Editing a nanobody against a type 11 methyltransferase

The target is a type 11 methyltransferase from Bacteroidota: MKKVEIFKTNVYKNKEAQQIVDTLLQLFSSYKINFDLEDEEHILRIESSQSAIETHRVIRKMLEWGYVCERIE

The starting nanobody, numbered sequentially along its chain, is: QVQLQESGGGLVQAGGSLRLSCAASGFTFSSYYMGWYRQAPGKEREFVAWITPGGSTYYADSVKGRFTISRDNAKNTVYLQMNSLKPEDTAVYYCARISASEPPSYTYWGQGTQVTVSS

Structure prediction before any mutation:
Amino acid sequence: MKKVEIFKTNVYKNKEAQQIVDTLLQLFSSYKINFDLEDEEHILRIESSQSAIETHRVIRKMLEWGYVCERIE
Amino acid sequence: QVQLQESGGGLVQAGGSLRLSCAASGFTFSSYYMGWYRQAPGKEREFVAWITPGGSTYYADSVKGRFTISRDNAKNTVYLQMNSLKPEDTAVYYCARISASEPPSYTYWGQGTQVTVSS
Repeated sequence: MKKVEIFKTNVYKNKEAQQIVDTLLQLFSSYKINFDLEDEEHILRIESSQSAIETHRVIRKMLEWGYVCERIE
Repeated sequence: QVQLQESGGGLVQAGGSLRLSCAASGFTFSSYYMGWYRQAPGKEREFVAWITPGGSTYYADSVKGRFTISRDNAKNTVYLQMNSLKPEDTAVYYCARISASEPPSYTYWGQGTQVTVSS
């Protein structure tokens, strides 16, 4: 079972990143979620301790909010 | 100069189908994410579908299973096949050029094409 997923995004502002983290944690309360906005790809990192990460649902929510979100293998 | 020209909208009965096209010019089409958004009267514009440069697709929950986005890089065109149309799909549909390396405010929008679904 894969416990960590990373995603390329076009999130640029720390305030928006924090709003996204807070909102995703309301939907996926068991995940650990953070951004690395200093990375050129503006990385969203998600970690789950016991279950597979629902990457399709995460991507759909990001796109619904107007952000690019593409899984990196 | 960047241009996005939507076509293929019209009036259709519920349960029917339409295929929207968006002809693009003025940029390197194959390098951009392309998307469809829609706006009903009195409502905010909402996400419908995206397609990545590599061809991966994503859909709003309300259209998943009924709509299919595709692209033809040789023709610089993105398509939206809309099946099983419902009255709530009535809206102006906008083609969008989206850059993964620029903030969302830099998205370029087409002029839109009207889709009307009668009951």

All structures and changes in binding described here come from computation, not from measurement.

1. The first candidate combines p.Tyr33Thr in CDR1 with p.Tyr58Val in CDR2. In the starting design, which serves as the parent, Tyr33 rests against target Val68 and Glu70 and hydrogen-bonds to the latter, while Tyr58 lies on the target's helical Ile59 and Leu63. The pair is disfavored by the calculation. No reliable binding pose emerges. The short, branched replacements may fail to reach surfaces that the rings cover, though either edit could be responsible.

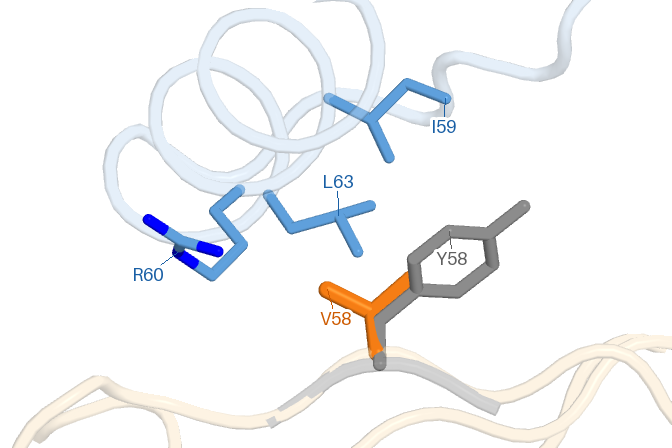
Edit p.Tyr58Val is overlaid on the parent's pose near target Ile59, Arg60 and Leu63, with the old side chain gray, the new one orange and target residues blue. Here and below, any dashes link polar atoms that lie close in one sampled model; only those that persist from model to model count as bonds in the text.

2. Edit p.Tyr33Arg replaces the same ring on target Val68 and Glu70, and p.Thr52Glu changes a CDR2 residue with no stable target contact. The calculation rates this candidate about level with the parent, which is kept. The nanobody adopts a different pose, in which Arg33 forms a salt bridge with target Glu16 and Glu52 hydrogen-bonds to target Tyr12. These new polar contacts may offset what is lost, so the tie does not show that arginine can do the tyrosine's job.

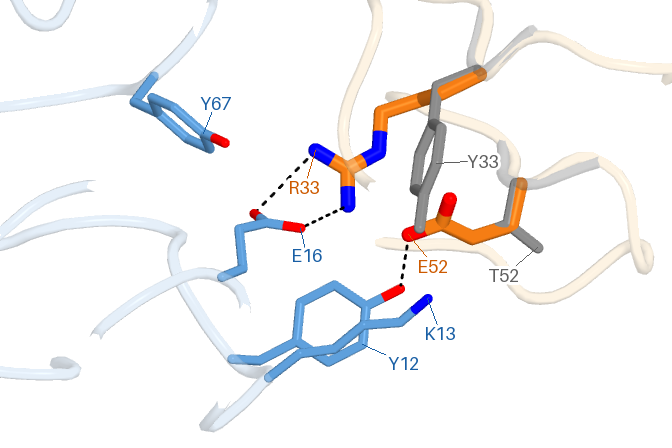
Edits p.Tyr33Arg and p.Thr52Glu appear near target Tyr12, Lys13, Glu16 and Tyr67, with the parent overlaid on the candidate's pose.

3. Two CDR3 edits come together, p.Ala100Leu and p.Pro104Ile. Ala100 touches target Val68, and Pro104 sits against target Asn10 and Tyr67, all loop residues. The calculation disfavors the candidate and cannot place it with confidence. Both edits add hydrophobic bulk, which helps only where the shape fits, and losing proline may also loosen CDR3.

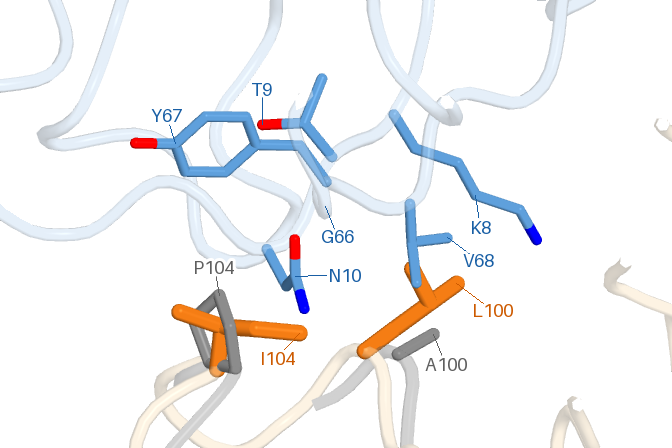
Edits p.Ala100Leu and p.Pro104Ile are shown with target residues including Asn10, Tyr67 and Val68.

4. This candidate carries p.Trp50Leu in CDR2 and p.Ala100Gly in CDR3. Trp50 spans target Leu63, Tyr67 and Val68, and Ala100 meets that same valine. The edits are disfavored by the calculation, and the pose is uncertain. Both remove nonpolar surface from one hydrophobic patch, a plausible cost, and glycine also makes a backbone more flexible.

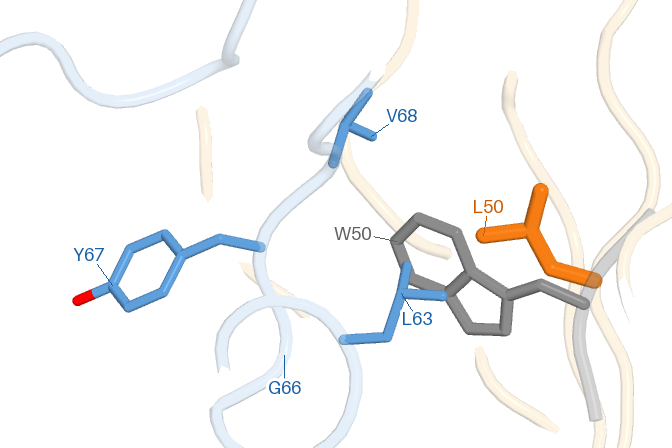
Edit p.Trp50Leu is shown beside target Leu63, Gly66, Tyr67 and Val68.

5. In CDR3, p.Pro104Arg replaces the proline lying against target Asn10 and Tyr67, and p.Tyr106Glu replaces a tyrosine with no consistent target contact. The candidate is favored by the calculation and becomes the parent. Arg104 forms a salt bridge with target Glu16, hydrogen-bonds to Tyr67 and the backbone of Trp65, and lies along Gly66 and Tyr67. Framework Tyr37 also gains a hydrogen bond to the backbone of target Leu63. Arginine's long stem and charged, hydrogen-donating tip seem well suited to this loop and its acidic neighbor. Glu106 finds no lasting partner, but an indirect contribution cannot be excluded.

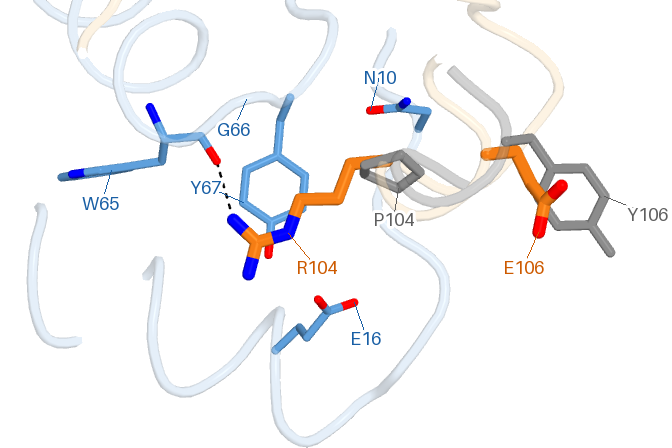
Edits p.Pro104Arg and p.Tyr106Glu are shown with target Asn10, Glu16, Trp65, Gly66 and Tyr67.

6. Edit p.Thr52Ser trims a CDR2 residue that now grazes target Glu70, while p.Ser99Pro replaces a CDR3 serine that has a backbone hydrogen bond with target Asn10. The calculation strongly disfavors the pair, and no dependable complex results. Proline restricts the backbone and lacks an amide hydrogen, so it may disturb the loop shape behind that bond. The effect of trimming Thr52 cannot be separated out.

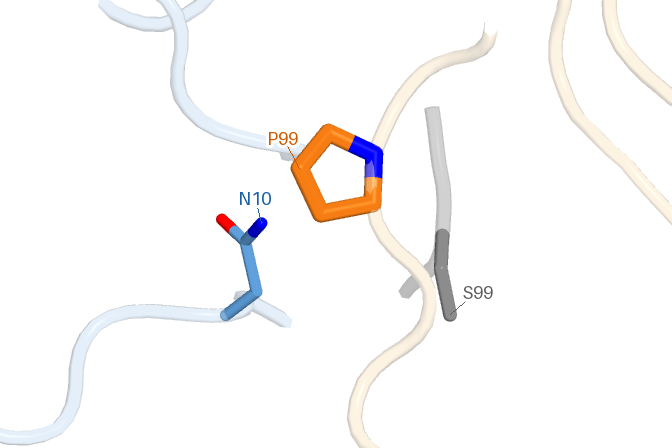
Edit p.Ser99Pro is overlaid on the parent's pose beside target Asn10.

7. Here p.Tyr33Lys accompanies p.Ser99Ile. Tyr33 covers target Val68 and bonds to Glu70, and Ser99 has its backbone link to target Asn10. This combination is heavily disfavored by the calculation, with no trustworthy pose. Lysine could in principle pair with a glutamate, but it offers no flat face for the valine, and a branched isoleucine may fit poorly where CDR3 has a small residue.

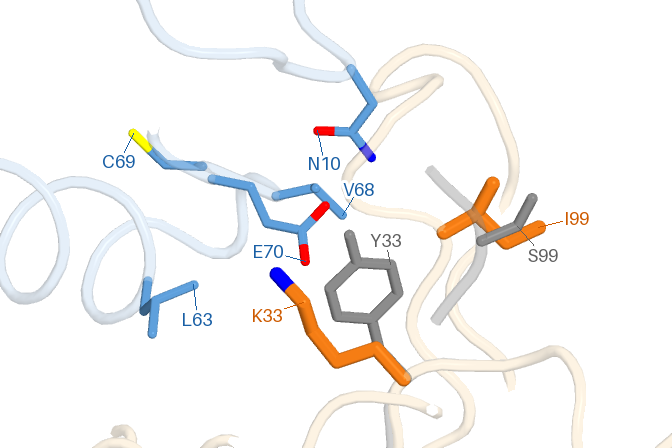
Edits p.Tyr33Lys and p.Ser99Ile are overlaid on the parent's pose near target Asn10, Leu63, Val68 and Glu70.

8. The edits are p.Tyr58His, at the ring on target Ile59 and Leu63, and p.Ser99Asn, at the backbone contact with target Asn10. The calculation disfavors them by a wide margin and leaves the pose unresolved. Histidine is smaller and more polar than tyrosine, probably a poorer match for two aliphatic side chains. Asparagine keeps the backbone groups of serine but may alter the loop's preferred shape.

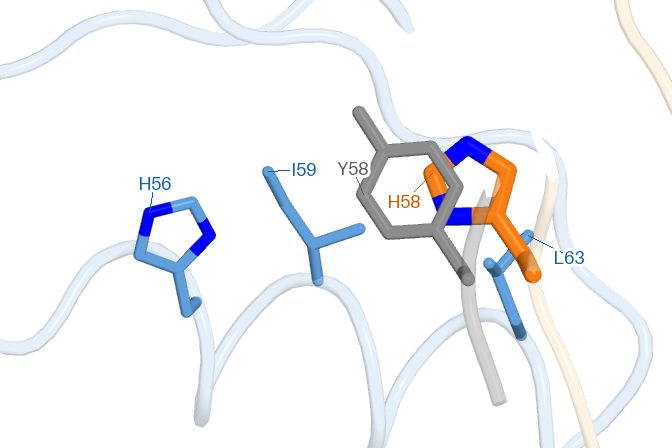
Edit p.Tyr58His is shown with target His56, Ile59 and Leu63.

9. Within CDR3, p.Ser101Phe is paired with p.Arg104Val. Ser101 has a backbone hydrogen bond with target Tyr12, while Arg104 engages target Glu16 and the stretch from Trp65 to Tyr67. The candidate is disfavored by the calculation. Its placement is uncertain, but a valine side chain can supply neither a salt bridge nor hydrogen bonds, which is a likely cost. The bulky phenylalanine may contribute as well.

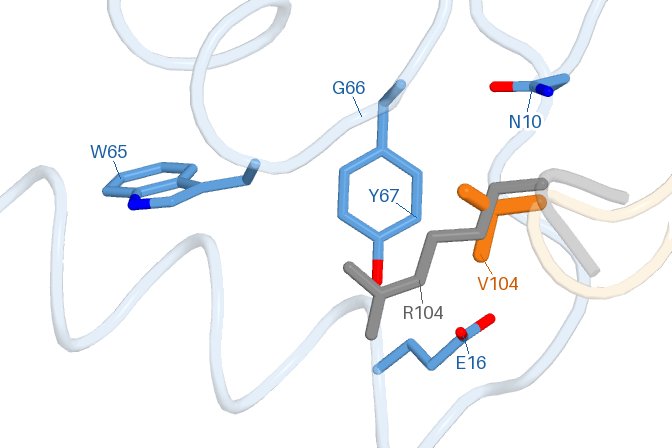
Edit p.Arg104Val is shown with target Asn10, Glu16, Trp65, Gly66 and Tyr67.

10. Edit p.Tyr33Trp enlarges the ring on target Val68 and Glu70, and p.Ser101Phe again replaces the serine linked to target Tyr12. Strongly disfavored by the calculation, this candidate has no convincing pose. Tryptophan remains aromatic but changes the ring's outline and lacks tyrosine's hydroxyl, so aromatic character alone may be insufficient here. Because the phenylalanine is not tested alone, its share is unknown.

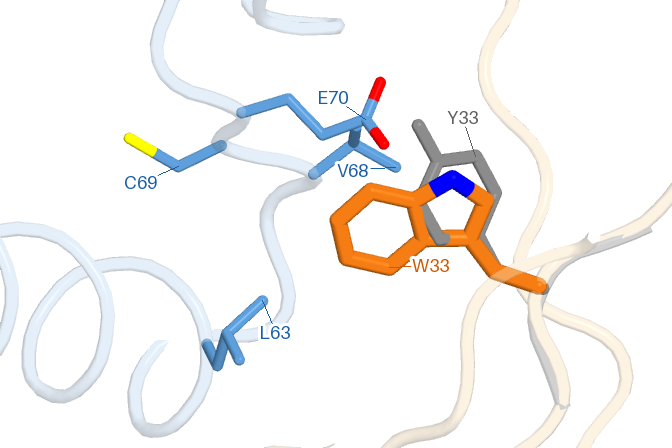
Edit p.Tyr33Trp is overlaid on the parent's pose near target Leu63, Val68, Cys69 and Glu70.

11. Edit p.Tyr33Phe removes just the hydroxyl from the tyrosine bonded to target Glu70. Its companion, p.Glu102Leu, changes a CDR3 residue that has a backbone hydrogen bond with target Asn10. The calculation sharply disfavors the result and settles on no clear pose. The hydroxyl may matter even when the ring is preserved, but exchanging a charged loop residue for a hydrophobic one could equally unsettle CDR3.

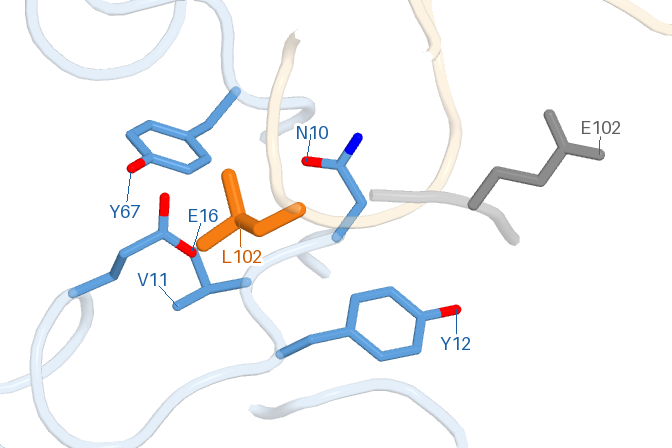
Edit p.Glu102Leu is overlaid on the parent's pose near target Asn10, Val11, Tyr12, Glu16 and Tyr67.

12. This candidate joins p.Tyr33Leu to p.Arg104Met. Both original residues combine packing with polar bonds, Tyr33 at target Val68 and Glu70, and Arg104 at target Glu16 and Trp65 through Tyr67. The pair is strongly disfavored by the calculation, and no new contacts can be assigned reliably. Leucine and methionine retain nonpolar surface but give up the groups that pair with the two target glutamates, a plausible reason for the decline.

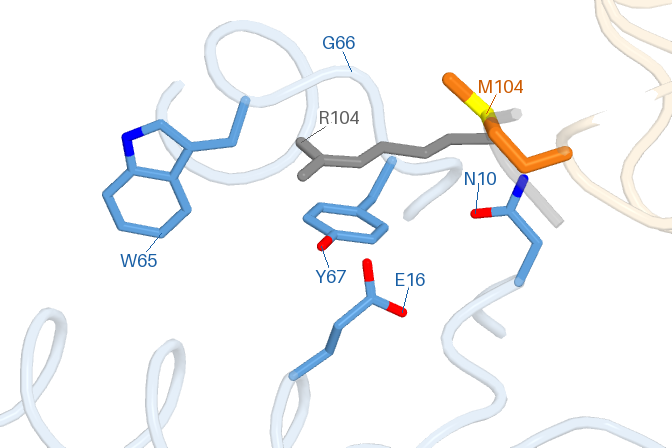
Edit p.Arg104Met is overlaid on the parent's pose near target Glu16, Trp65, Gly66 and Tyr67.

13. Edit p.Tyr59Arg changes a CDR2 residue that only brushes target Arg60, and p.Ser101Ile changes the serine with a backbone bond to target Tyr12. By a large margin, the calculation disfavors the candidate. With no secure pose, the cause is open: the new arginine might be repelled by the target's, or isoleucine might distort CDR3.

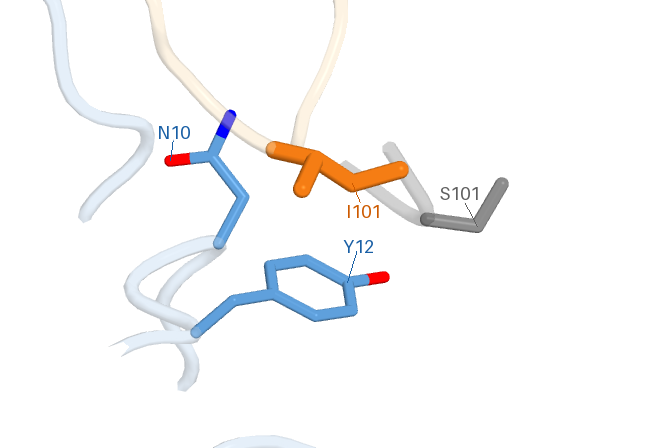
Edit p.Ser101Ile is overlaid on the parent's pose beside target Asn10 and Tyr12.

14. Edits p.Ile98Met and p.Thr107Leu lie toward opposite ends of CDR3. Ile98 makes only glancing contact with target Val68, and Thr107 has no persistent partner. The calculation strongly favors this candidate, which becomes the parent. Met98 nestles against target Leu63, Gly66, Tyr67 and Val68, whereas Leu107 merely skims Gly66. The flexible, unbranched methionine probably fills space that isoleucine cannot reach, although the two edits are not tested separately. Neighboring contacts shift too. Binder Tyr33 now reaches target Leu63, and binder Tyr37 and Trp50 gain hydrogen bonds to the target backbone at Glu64 and Leu63, respectively. In exchange, framework Phe47 leaves target Leu63, and Trp50 leaves target Tyr67 and Val68.

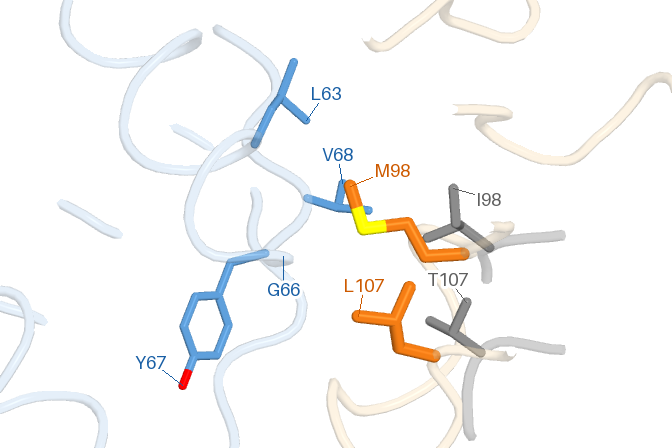
Edits p.Ile98Met and p.Thr107Leu are shown with target Leu63, Gly66, Tyr67 and Val68.

15. Two arginines enter through p.Tyr59Arg and p.Ala100Arg. Tyr59 lightly touches target Arg60, and Ala100 rests on target Val68. The candidate is disfavored by the calculation. Arg59 remains a marginal contact, while Arg100 keeps the valine contact and forms salt bridges with target Glu41 and Glu70. It also presses against the positively charged target Lys8. That repulsion, with the cost of stripping water from charged groups, may outweigh the new bridges.

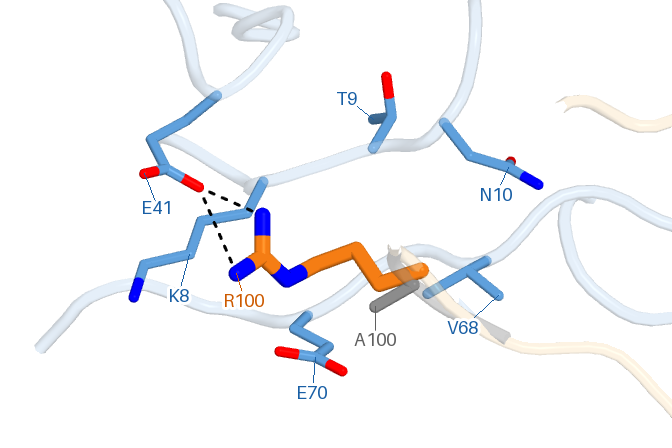
Edit p.Ala100Arg is shown with target residues including Lys8, Glu41, Val68 and Glu70.

16. Edit p.Tyr33Arg returns, now with p.Tyr58Ile. In this parent, Tyr33 contacts target Leu63, Val68 and Glu70, and Tyr58 lies along the target helix at His56, Ile59, Arg60 and Leu63. The calculation heavily disfavors the pair. Unlike candidate 2, which has a different parent and companion edit, this one finds no credible pose. Removing two broad rings probably takes away too much packing.

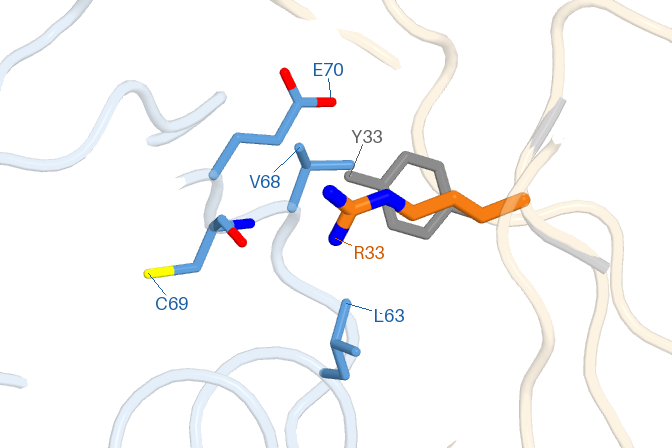
Edit p.Tyr33Arg is overlaid on the parent's pose near target Leu63, Val68, Cys69 and Glu70.

17. In CDR3, p.Pro103Lys replaces a proline resting on target Tyr12, and p.Leu107Ser replaces the leucine just within reach of target Gly66. These edits are strongly disfavored by the calculation, and the complex is poorly defined. Proline often stacks well on aromatic rings and stiffens a loop, and lysine may forfeit both benefits. Leu107 could also support the loop in ways its faint target contact does not reveal.

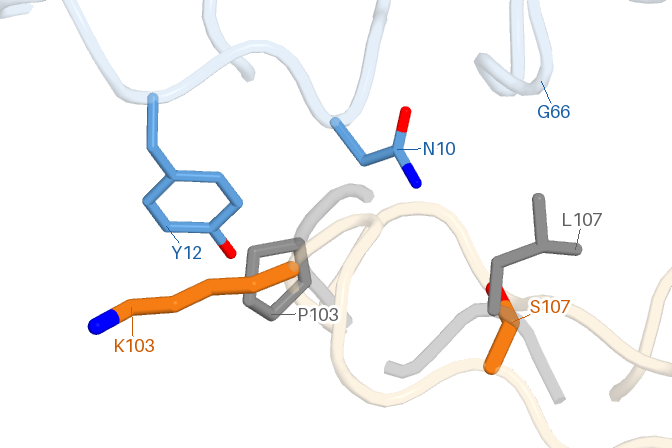
Edits p.Pro103Lys and p.Leu107Ser are shown with target Asn10, Tyr12 and Gly66.

18. Edit p.Tyr58Thr shortens the residue lying along the target helix between His56 and Leu63, while p.Arg104Glu reverses a charge. In this parent, Arg104 bonds to the backbone of target Trp65 and lies against Gly66 and Tyr67, without a steady bridge to Glu16. The calculation disfavors the candidate markedly and yields no reliable pose. A glutamate side chain cannot donate that hydrogen bond and may be repelled by target Glu16, while threonine probably covers less of the helix.

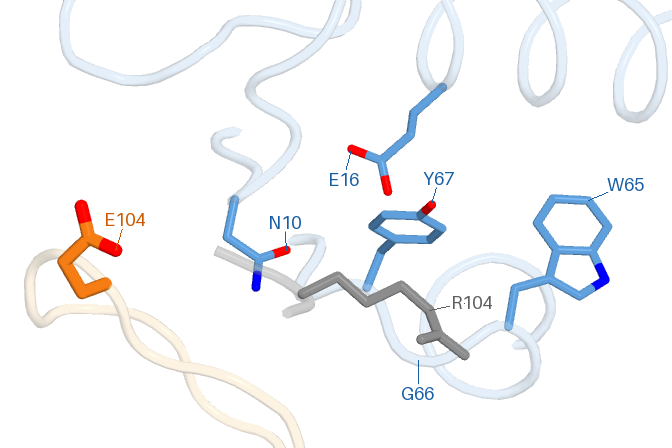
Edit p.Arg104Glu is overlaid on the parent's pose near target Glu16, Trp65, Gly66 and Tyr67.

19. This candidate carries p.Trp50Arg and p.Ser99Asn. Trp50 rests on target Leu63 and hydrogen-bonds to its backbone, whereas Ser99 now only grazes target Asn10 and Val68. The combination is strongly disfavored by the calculation, and its placement is unclear. A charge beside the hydrophobic leucine is a likely penalty. Every candidate that replaces Ser99 fares much worse than its parent, hinting at a role in loop shape, though each has a second edit.

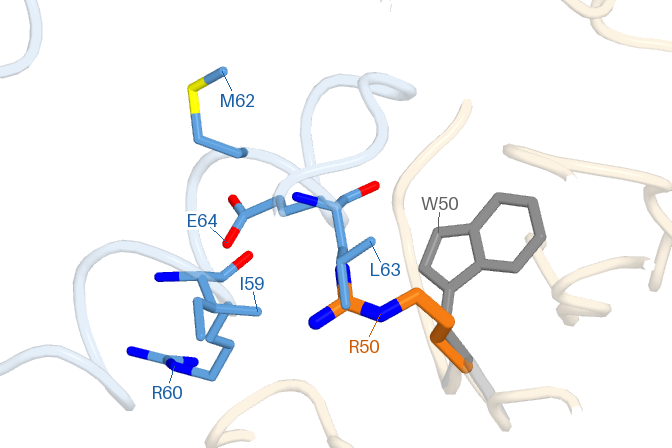
Edit p.Trp50Arg is overlaid on the parent's pose near target Ile59, Arg60, Met62, Leu63 and Glu64.

The best design overall is candidate 14, which carries p.Ile98Met, p.Pro104Arg, p.Tyr106Glu and p.Thr107Leu. The calculation strongly favors it over the starting nanobody, and its interface is predicted with moderate confidence.

Its sequence is: QVQLQESGGGLVQAGGSLRLSCAASGFTFSSYYMGWYRQAPGKEREFVAWITPGGSTYYADSVKGRFTISRDNAKNTVYLQMNSLKPEDTAVYYCARMSASEPRSELYWGQGTQVTVSS

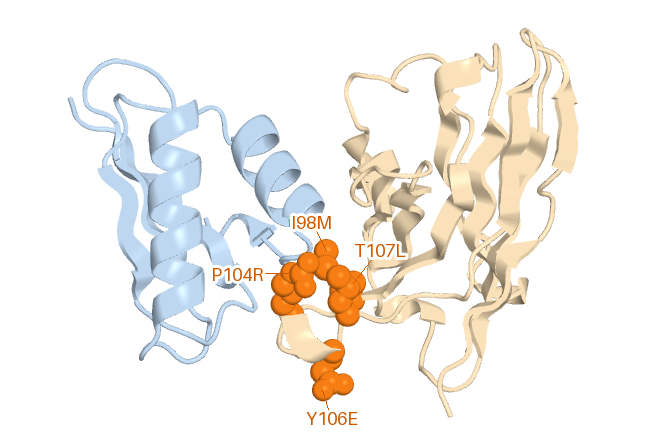
The whole final complex shows the target in pale blue and the nanobody in pale orange, with side chains that differ from the start as orange spheres.

The predictions favor a binder that covers the target's hydrophobic patch around Leu63, Tyr67 and Val68 while hydrogen-bonding to the adjacent backbone. On the nanobody, this means a flexible nonpolar side chain such as methionine at 98 and a long hydrogen-bond donor such as arginine at 104. Their companions, Leu107 and Glu106, make little or no target contact, and their separate value is unknown.

Aromatic binder residues carry much of the remaining modelled interface. Tyr33 combines packing with a bond to target Glu70, Trp50 and Tyr58 cover the target helix, and Tyr37 bonds to its backbone. Framework Phe47 meets target Glu64, and framework Asp61 pairs with target Arg60. In CDR3, the predictions favor keeping small residues at 99 through 101, Glu102 with its backbone bond to target Asn10, and Pro103 against target Tyr12.

The changes to avoid, all inferred from paired edits, are shrinking the interface rings, making position 104 nonpolar or acidic, and crowding the small CDR3 residues. Added salt bridges do not guarantee better predicted binding, particularly when the new positive charge also lies beside target Lys8.